# Reading a minibinder interface, edit by edit

The starting design is a 64-residue minibinder that sets a short strand alongside a strand of its target, a SnoaL-like domain-containing protein from Nocardiopsis. The binder's fourth helix lies against the target's sheet, and the loop leading into that helix runs past an arginine-rich target helix.

Target sequence: MLDRDELQDFLDAYGRELVSGDLDRVAARYTYPVCVVGEEATLALSAPGELKATLGRTARRYQERGVTDLALELRGVEELTDHLVWVDVRRAARASDGKEILVEGRRYLLRVADSSCMICVVVPTGPA

Starting binder sequence: MVKVIIPPEFREKVEKVLRKRGVTEEELEDEEIFNEKILDYLQEHPDFFSGIREFAKAIKEESQ

The predicted pose of the binder on its target:
Amino acid sequence: MLDRDELQDFLDAYGRELVSGDLDRVAARYTYPVCVVGEEATLALSAPGELKATLGRTARRYQERGVTDLALELRGVEELTDHLVWVDVRRAARASDGKEILVEGRRYLLRVADSSCMICVVVPTGPA
Amino acid sequence: MVKVIIPPEFREKVEKVLRKRGVTEEELEDEEIFNEKILDYLQEHPDFFSGIREFAKAIKEESQ
């Protein structure tokens, strides 16, 4: 089981990869299908190509808004089983001067094993 | 294509939101076009995944 520091390292790497546009590395952090779950709709992404296209648009829009950093702060961990972990995350897209341009809460369901950590479910939880 | 799954109990409210955005009855009856119109809405938010929350807020307003 990953400890809290290892979970934070995972999130930090994800944030750096997304902001830098390294979409192959970002997509490799997800299992497929991955579900994004809201109160009235679920999005199902079946393949890395769909995820890369979707997150590529996010990365470009962040760049257009002056975002240079995406900080994903671990706020909570709930171990459901030995291999399934919910993490509660504060996601802050920041400009180079540190101004938080967009801040949102998220929960991620992670499937964890000895040497892997994969995102299976994303829940946008609103204002952090 | 990203698949949007709408629980049946929310379908009518989702259609109302889309009609307010100019989606026609013929477009609403075509499941592929319905899916695409929802994705278009979500893509307006800077972060596509977070757009699903804004969509939920719009649907909630139609509950009143």

Every structure and every change in binding described here comes from prediction, and none from measurement. Each variant is built from, and compared with, the best design so far, called the parent. All edits are in the binder.

## 1. Phe49Pro

What happens when proline replaces Phe49, near the start of the fourth helix? Predicted affinity decreases, and the edit is dropped. The phenylalanine rests against the target's Val36, Thr54, Leu55, Arg106 and Val122, whereas the variant cannot be placed reliably. Losing the large ring may leave this parent poorly anchored.

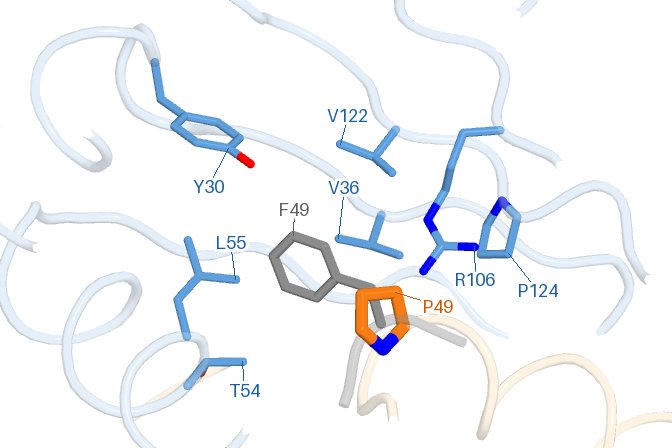
Phe49Pro near target Val36, Thr54 and Arg106, with the old side chain gray, the new one orange and target residues blue. In every panel, a dashed line is a polar contact in that particular model; a bond that most other predictions lack is treated as absent in the text.

## 2. Ala56Ile

How does Ala56Ile, farther along that helix, fare? It decreases predicted affinity, so the parent stays. Alanine only grazes the target's Glu39 and Glu40. The variant has no trustworthy modelled position, but a branched, greasy side chain might crowd this acidic loop.

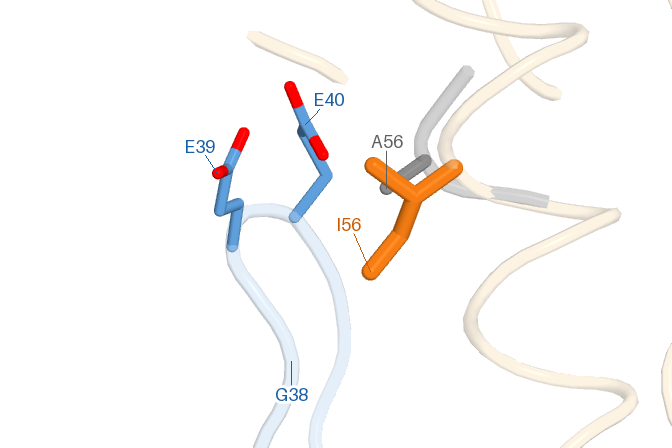
Ala56Ile beside target Gly38, Glu39 and Glu40.

## 3. Val4Leu

What does Val4Leu do in the binder's strand? Predicted affinity decreases sharply, and valine stays. It lies against the target's Leu43, between binder residues that make the strand-pairing hydrogen bonds. With leucine, the binding arrangement becomes uncertain. Valine's branching close to the backbone favors strands, which may matter here.

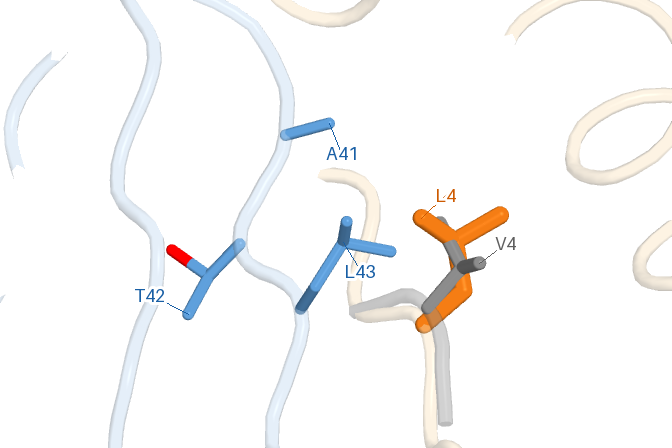
Val4Leu with target Ala41, Thr42 and Leu43.

## 4. Gln43Asp and Arg53Ile

What follows from pairing Gln43Asp in the third helix with Arg53Ile in the fourth? Predicted affinity increases, making this variant the parent. Aspartate keeps glutamine's contact with the target's Arg57 and its backbone hydrogen bond to Arg61, and adds salt bridges to those arginines. Isoleucine covers the same target stretch as arginine did, Pro124 to Gly126, without a charge. Binder Phe49 also reaches target Leu51. The new charge pairing is a plausible cause, though the edits are not separated.

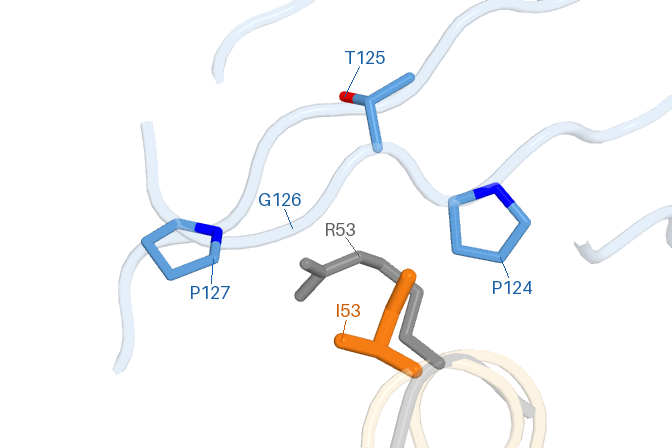
Arg53Ile against target Pro124, Thr125 and Gly126.

## 5. Val2Ile and Ile6Leu

How do Val2Ile and Ile6Leu, flanking the strand, compare with the parent? Predicted affinity holds steady, and neither is kept. Ile2 adds the target's Leu43 to valine's contact with Leu45, while Leu6 meets target Ala41 as isoleucine did. Elsewhere, binder Asp47 gains a hydrogen bond to target Thr58 and binder Phe55 leaves Ala41. These similar hydrophobic side chains appear to do similar work.

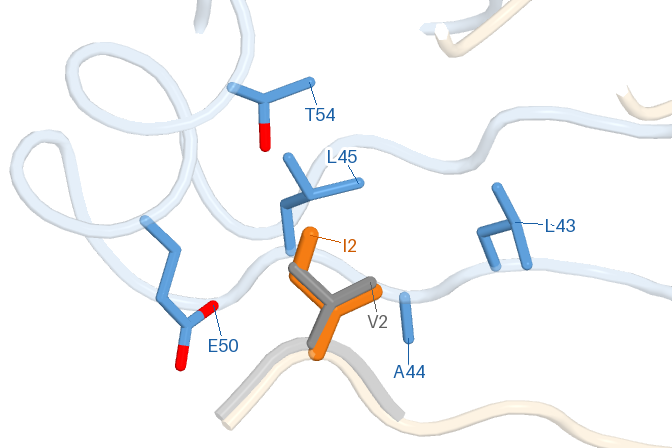
Val2Ile near target Leu43, Leu45 and Glu50.

## 6. Phe48Asp and Ser50His

And Phe48Asp with Ser50His, at the start of the fourth helix? Predicted affinity is about the same, so the parent stands. Phenylalanine's contacts with target Leu43 and Thr54 give way to an aspartate that hydrogen-bonds to Tyr14 and forms a salt bridge with Arg91. Histidine keeps serine's hydrogen bond to target Glu104 but loses the one to Arg106. Binder Asp43 and His45 also lose their bonds to target Arg61, so gains and losses may cancel.

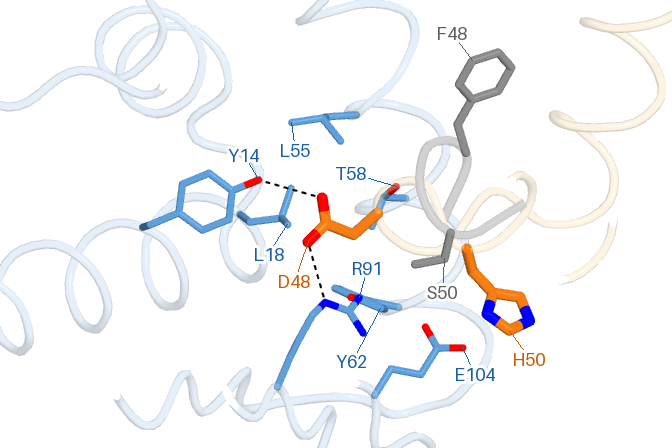
Phe48Asp and Ser50His, with the old binder laid onto the new pose, near target Tyr14, Arg91 and Glu104.

## 7. Asp43Tyr

What does Asp43Tyr do on its own? Predicted affinity decreases, and aspartate is retained. Tyrosine still touches the target's Arg57 and keeps the backbone hydrogen bond to Arg61, but the salt bridges vanish. This suggests that negative charge matters more than bulk beside these arginines.

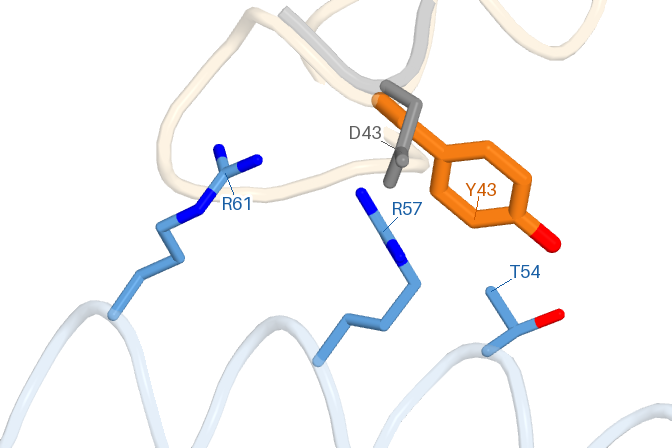
Asp43Tyr facing target Thr54, Arg57 and Arg61.

## 8. His45Ser and Ala56Gly

What comes of His45Ser in the loop together with Ala56Gly? The pair increases predicted affinity and is carried forward. Serine preserves histidine's backbone hydrogen bond to target Arg61, and glycine only brushes Glu40, where alanine also brushed Glu39. Binder Asp47 gains a hydrogen bond to target Thr58, while binder Ile52 leaves Gly38. Smaller side chains may let the binder settle, but the contacts do not clearly explain the gain.

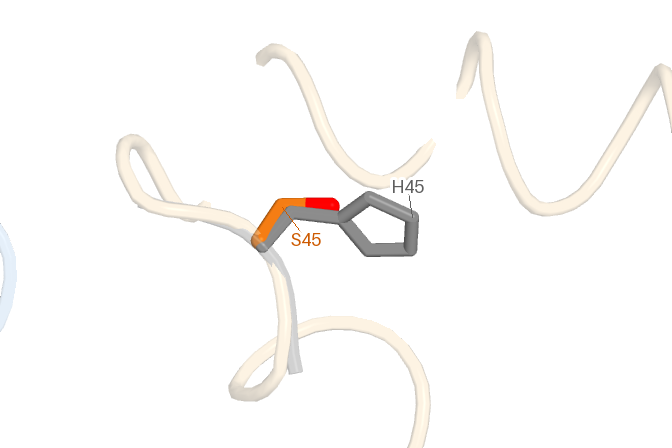
His45Ser, with no target residue close enough to be drawn.

## 9. Asp43Gln and Ile53Arg

What if Asp43Gln and Ile53Arg restore the starting residues? Predicted affinity decreases, so the parent is unchanged. Glutamine gives up the salt bridges to target Arg57 and Arg61. Arginine adds target Thr125 to isoleucine's contacts with Pro124 and Gly126, and binder Ile52 shifts from target Val36 toward Gly38, Ala41 and Pro124. The result agrees with a role for charge at position 43, although position 53 may contribute.

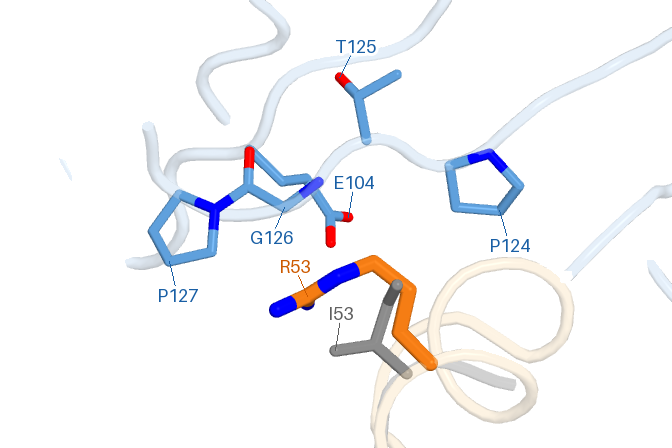
Ile53Arg near target Pro124, Thr125 and Gly126.

## 10. Pro46Tyr

How does the loop respond to Pro46Tyr? Predicted affinity barely moves, and proline stays. Proline touches the target's Arg65 and Leu102, but tyrosine meets only Arg65. Binder Asp47 switches its hydrogen bond from target Thr58 to Tyr62. In this parent, the larger ring seems to find little extra surface.

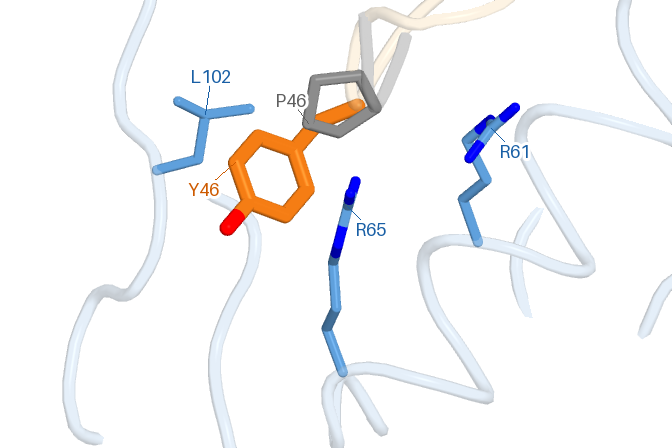
Pro46Tyr with target Arg61, Arg65 and Leu102.

## 11. Val4Leu and Ile59Tyr

What happens when Val4Leu is combined with Ile59Tyr in the fourth helix? There is a large decrease in predicted affinity, and both are discarded. In the parent, Val4 touches target Leu43 and Ile59 touches target Glu40, but the variant yields no dependable complex. Val4Leu alone did comparable harm earlier, so little can be concluded about tyrosine.

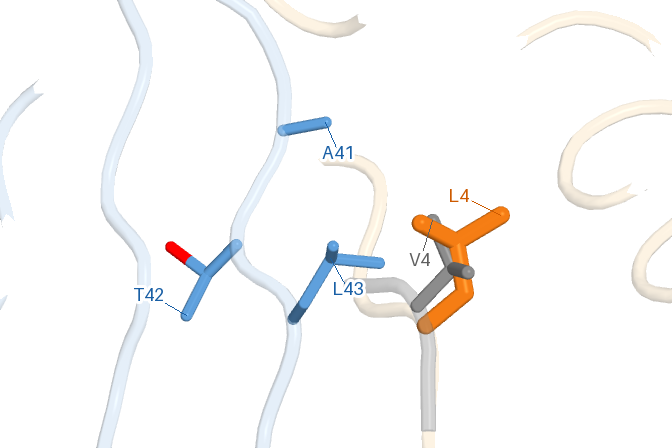
Val4Leu beside target Ala41, Thr42 and Leu43.

## 12. Ile52Val

What is the effect of trimming a methyl group with Ile52Val? Predicted affinity decreases, so isoleucine remains. It spans the target's Val36 and Leu43, while valine reaches only Leu43. The shorter side chain probably leaves this hydrophobic patch less well filled.

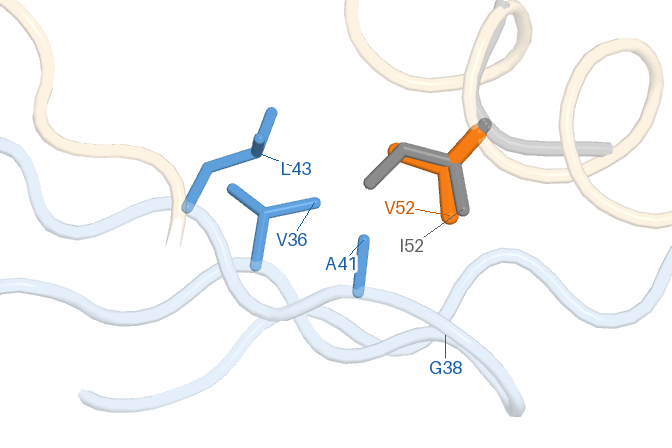
Ile52Val near target Val36 and Leu43.

## 13. Phe49Pro

How does Phe49Pro fare in the present parent? Predicted affinity increases, and the variant becomes the parent. Proline gives up the target's Leu45, Leu51, Thr54 and Leu55, keeps Val36, Arg106 and Val122, and adds Pro124. Binder Ile52 also reaches Pro124, and hydrogen bonding to target Thr58 passes from binder Asp47 and Phe48 to the backbone of Pro46.

Proline often suits the first turn of a helix and may seat this one differently. The same edit hurt the starting design, so its value evidently depends on the intervening edits at positions 43, 45, 53 and 56, though which of them matters is unknown.

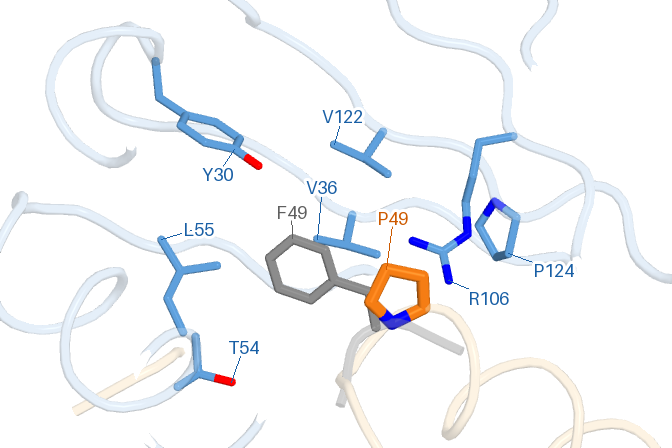
Phe49Pro among target Val36, Arg106, Val122 and Pro124.

## 14. Ile52Val

What does Ile52Val do with Pro49 in place? Predicted affinity is essentially unchanged, and the edit is not adopted. Valine again loses the target's Val36, but it keeps Leu43 and the newer contact with Pro124. That added support may be why shortening is tolerated in this parent.

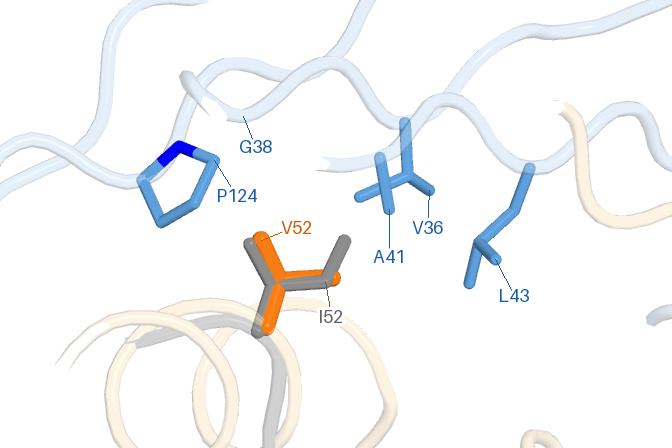
Ile52Val with target Val36, Leu43 and Pro124.

## 15. Ser50Gly and Phe55Met

Where do Ser50Gly and Phe55Met, both in the fourth helix, take the design? Predicted affinity decreases greatly, and neither is kept. Glycine has no hydroxyl to continue serine's hydrogen bonds with target Glu104 and Arg106. Methionine contacts target Glu40, where phenylalanine only skimmed Ala41, and binder Pro49 loses target Val122. The missing hydrogen bonds and glycine's flexibility are likely contributors, but methionine cannot be excluded.

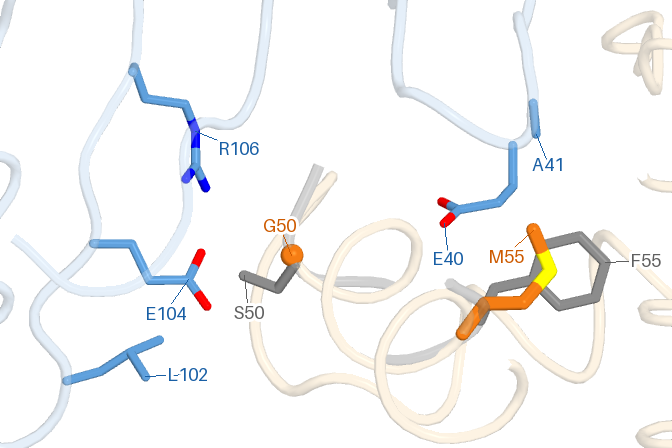
Ser50Gly and Phe55Met near target Glu40, Ala41, Glu104 and Arg106.

## 16. Ile53Pro

What about Ile53Pro, deeper in the same helix? It brings a steep decrease in predicted affinity and is dropped. Proline keeps isoleucine's contact with target Pro124 but loses Gly126. Binder Pro46 and Asp47 slip from target Thr58, and Pro49 from Val122. Beyond the first turn, proline removes a backbone hydrogen bond that a helix needs, so distortion is a reasonable explanation.

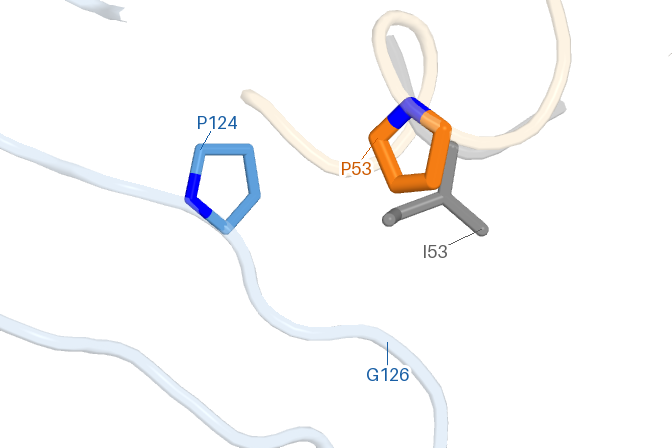
Ile53Pro beside target Pro124 and Gly126.

## 17. Pro46Tyr

How does Pro46Tyr behave in this parent? Predicted affinity increases, and the edit is kept. Tyrosine retains proline's backbone hydrogen bond to target Thr58 and its contact with Leu102. It also nestles against Arg61, Tyr62 and Arg65, hydrogen-bonding to Arg65 and, through the backbone, to Arg61. Aromatic rings pair well with arginines. Only Phe49Pro distinguishes this parent from the one in which tyrosine made no difference, so Pro49 probably positions the loop to use the ring.

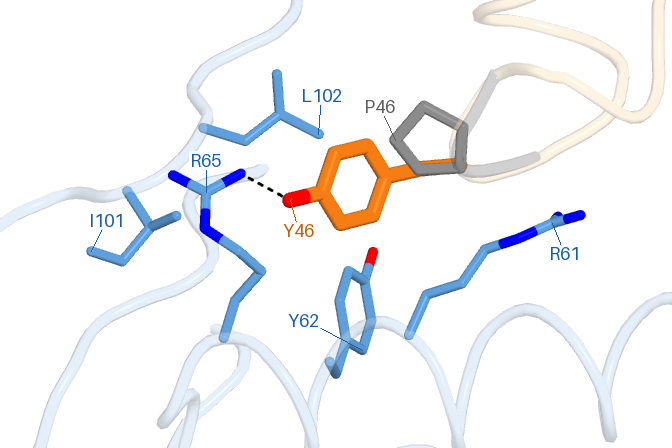
Pro46Tyr among target Arg61, Tyr62, Arg65 and Leu102.

## 18. Tyr46Lys and Lys60Met

What results from Tyr46Lys with Lys60Met, near the binder's end? Predicted affinity decreases by a wide margin, and the parent stays. Lys46 gives up the ring's contacts with target Tyr62 and Leu102 and puts positive charge beside Arg65. Met60 loses the salt bridge to target Glu39 and only grazes Glu40. Binder Asp43 also loses its bonds to target Arg61. Each edit appears to worsen the charge match, and their shares are unknown.

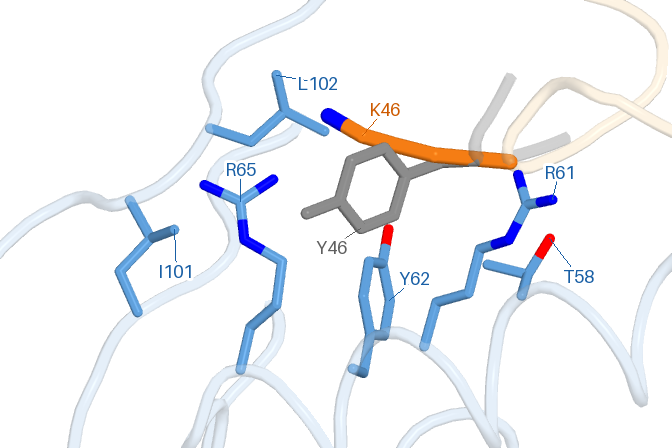
Tyr46Lys near target Arg61, Tyr62 and Arg65.

## 19. Lys3Met and Pro49Glu

How do Lys3Met in the strand and Pro49Glu in the fourth helix fare together? The decrease in predicted affinity is large, so neither is adopted. Methionine preserves lysine's backbone pairing with target Ala44. Glutamate forms salt bridges with target Arg91 and Arg106 but loses proline's contacts with Val36 and Pro124. Binder Asp43 loses its salt bridge to target Arg61, and binder Tyr46 its hydrogen bond to Thr58. Burying charge on a partly hydrophobic surface may cost more than the new bridges repay, though the edits are not isolated.

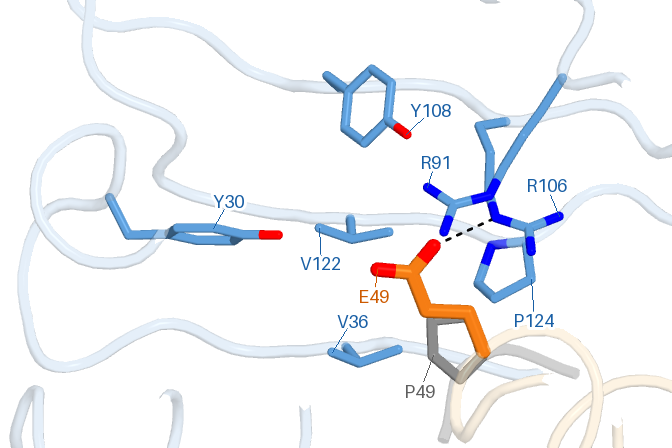
Pro49Glu with target Val36, Arg91, Arg106 and Pro124.

## What the predictions favor

The best design is variant 17, carrying Gln43Asp, His45Ser, Pro46Tyr, Phe49Pro, Arg53Ile and Ala56Gly. Its predicted affinity is far higher than the starting design's, and its interface is modelled with confidence.

Final binder sequence: MVKVIIPPEFREKVEKVLRKRGVTEEELEDEEIFNEKILDYLDESYDFPSGIIEFGKAIKEESQ

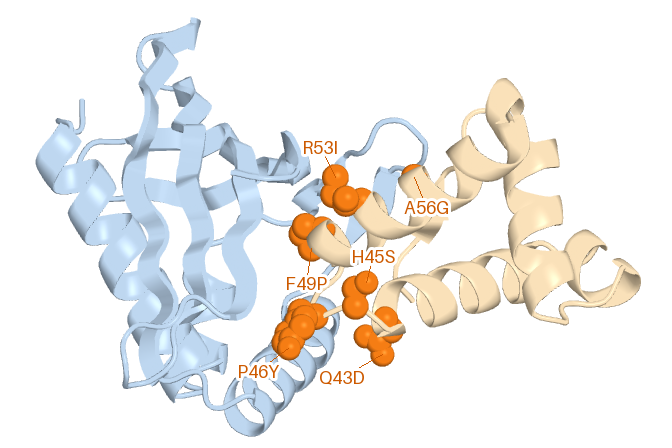
The whole final complex, with the target pale blue, the binder pale orange and side chains that differ from the start as orange spheres.

The predictions favor a binder strand whose Lys3 and Ile5 pair through the backbone with target Ala44 and Thr42, with valine at position 4 against target Leu43. Along the target's arginine-rich helix, they favor an acid at binder position 43 and, once Pro49 is present, tyrosine at 46.

Against the target's sheet, the preferred binder has compact hydrophobic residues at 49, 52 and 53, together covering target Val36, Leu43, Val122 and Pro124. Proline at 49 is favored only after the earlier edits. The best design also keeps polar partners in place: binder Asp47 for target Arg91 and Arg106, binder Ser50 for Glu104 and Arg106, and binder Lys60 for Glu39. Small residues at 45 and 56 are favored as a pair.

The predictions argue against leucine at binder position 4, a neutral residue at 43, proline at 53 and bulk at 56. Less certainly, because these came with other edits, they also argue against lysine at 46, glutamate at 49 and glycine at 50.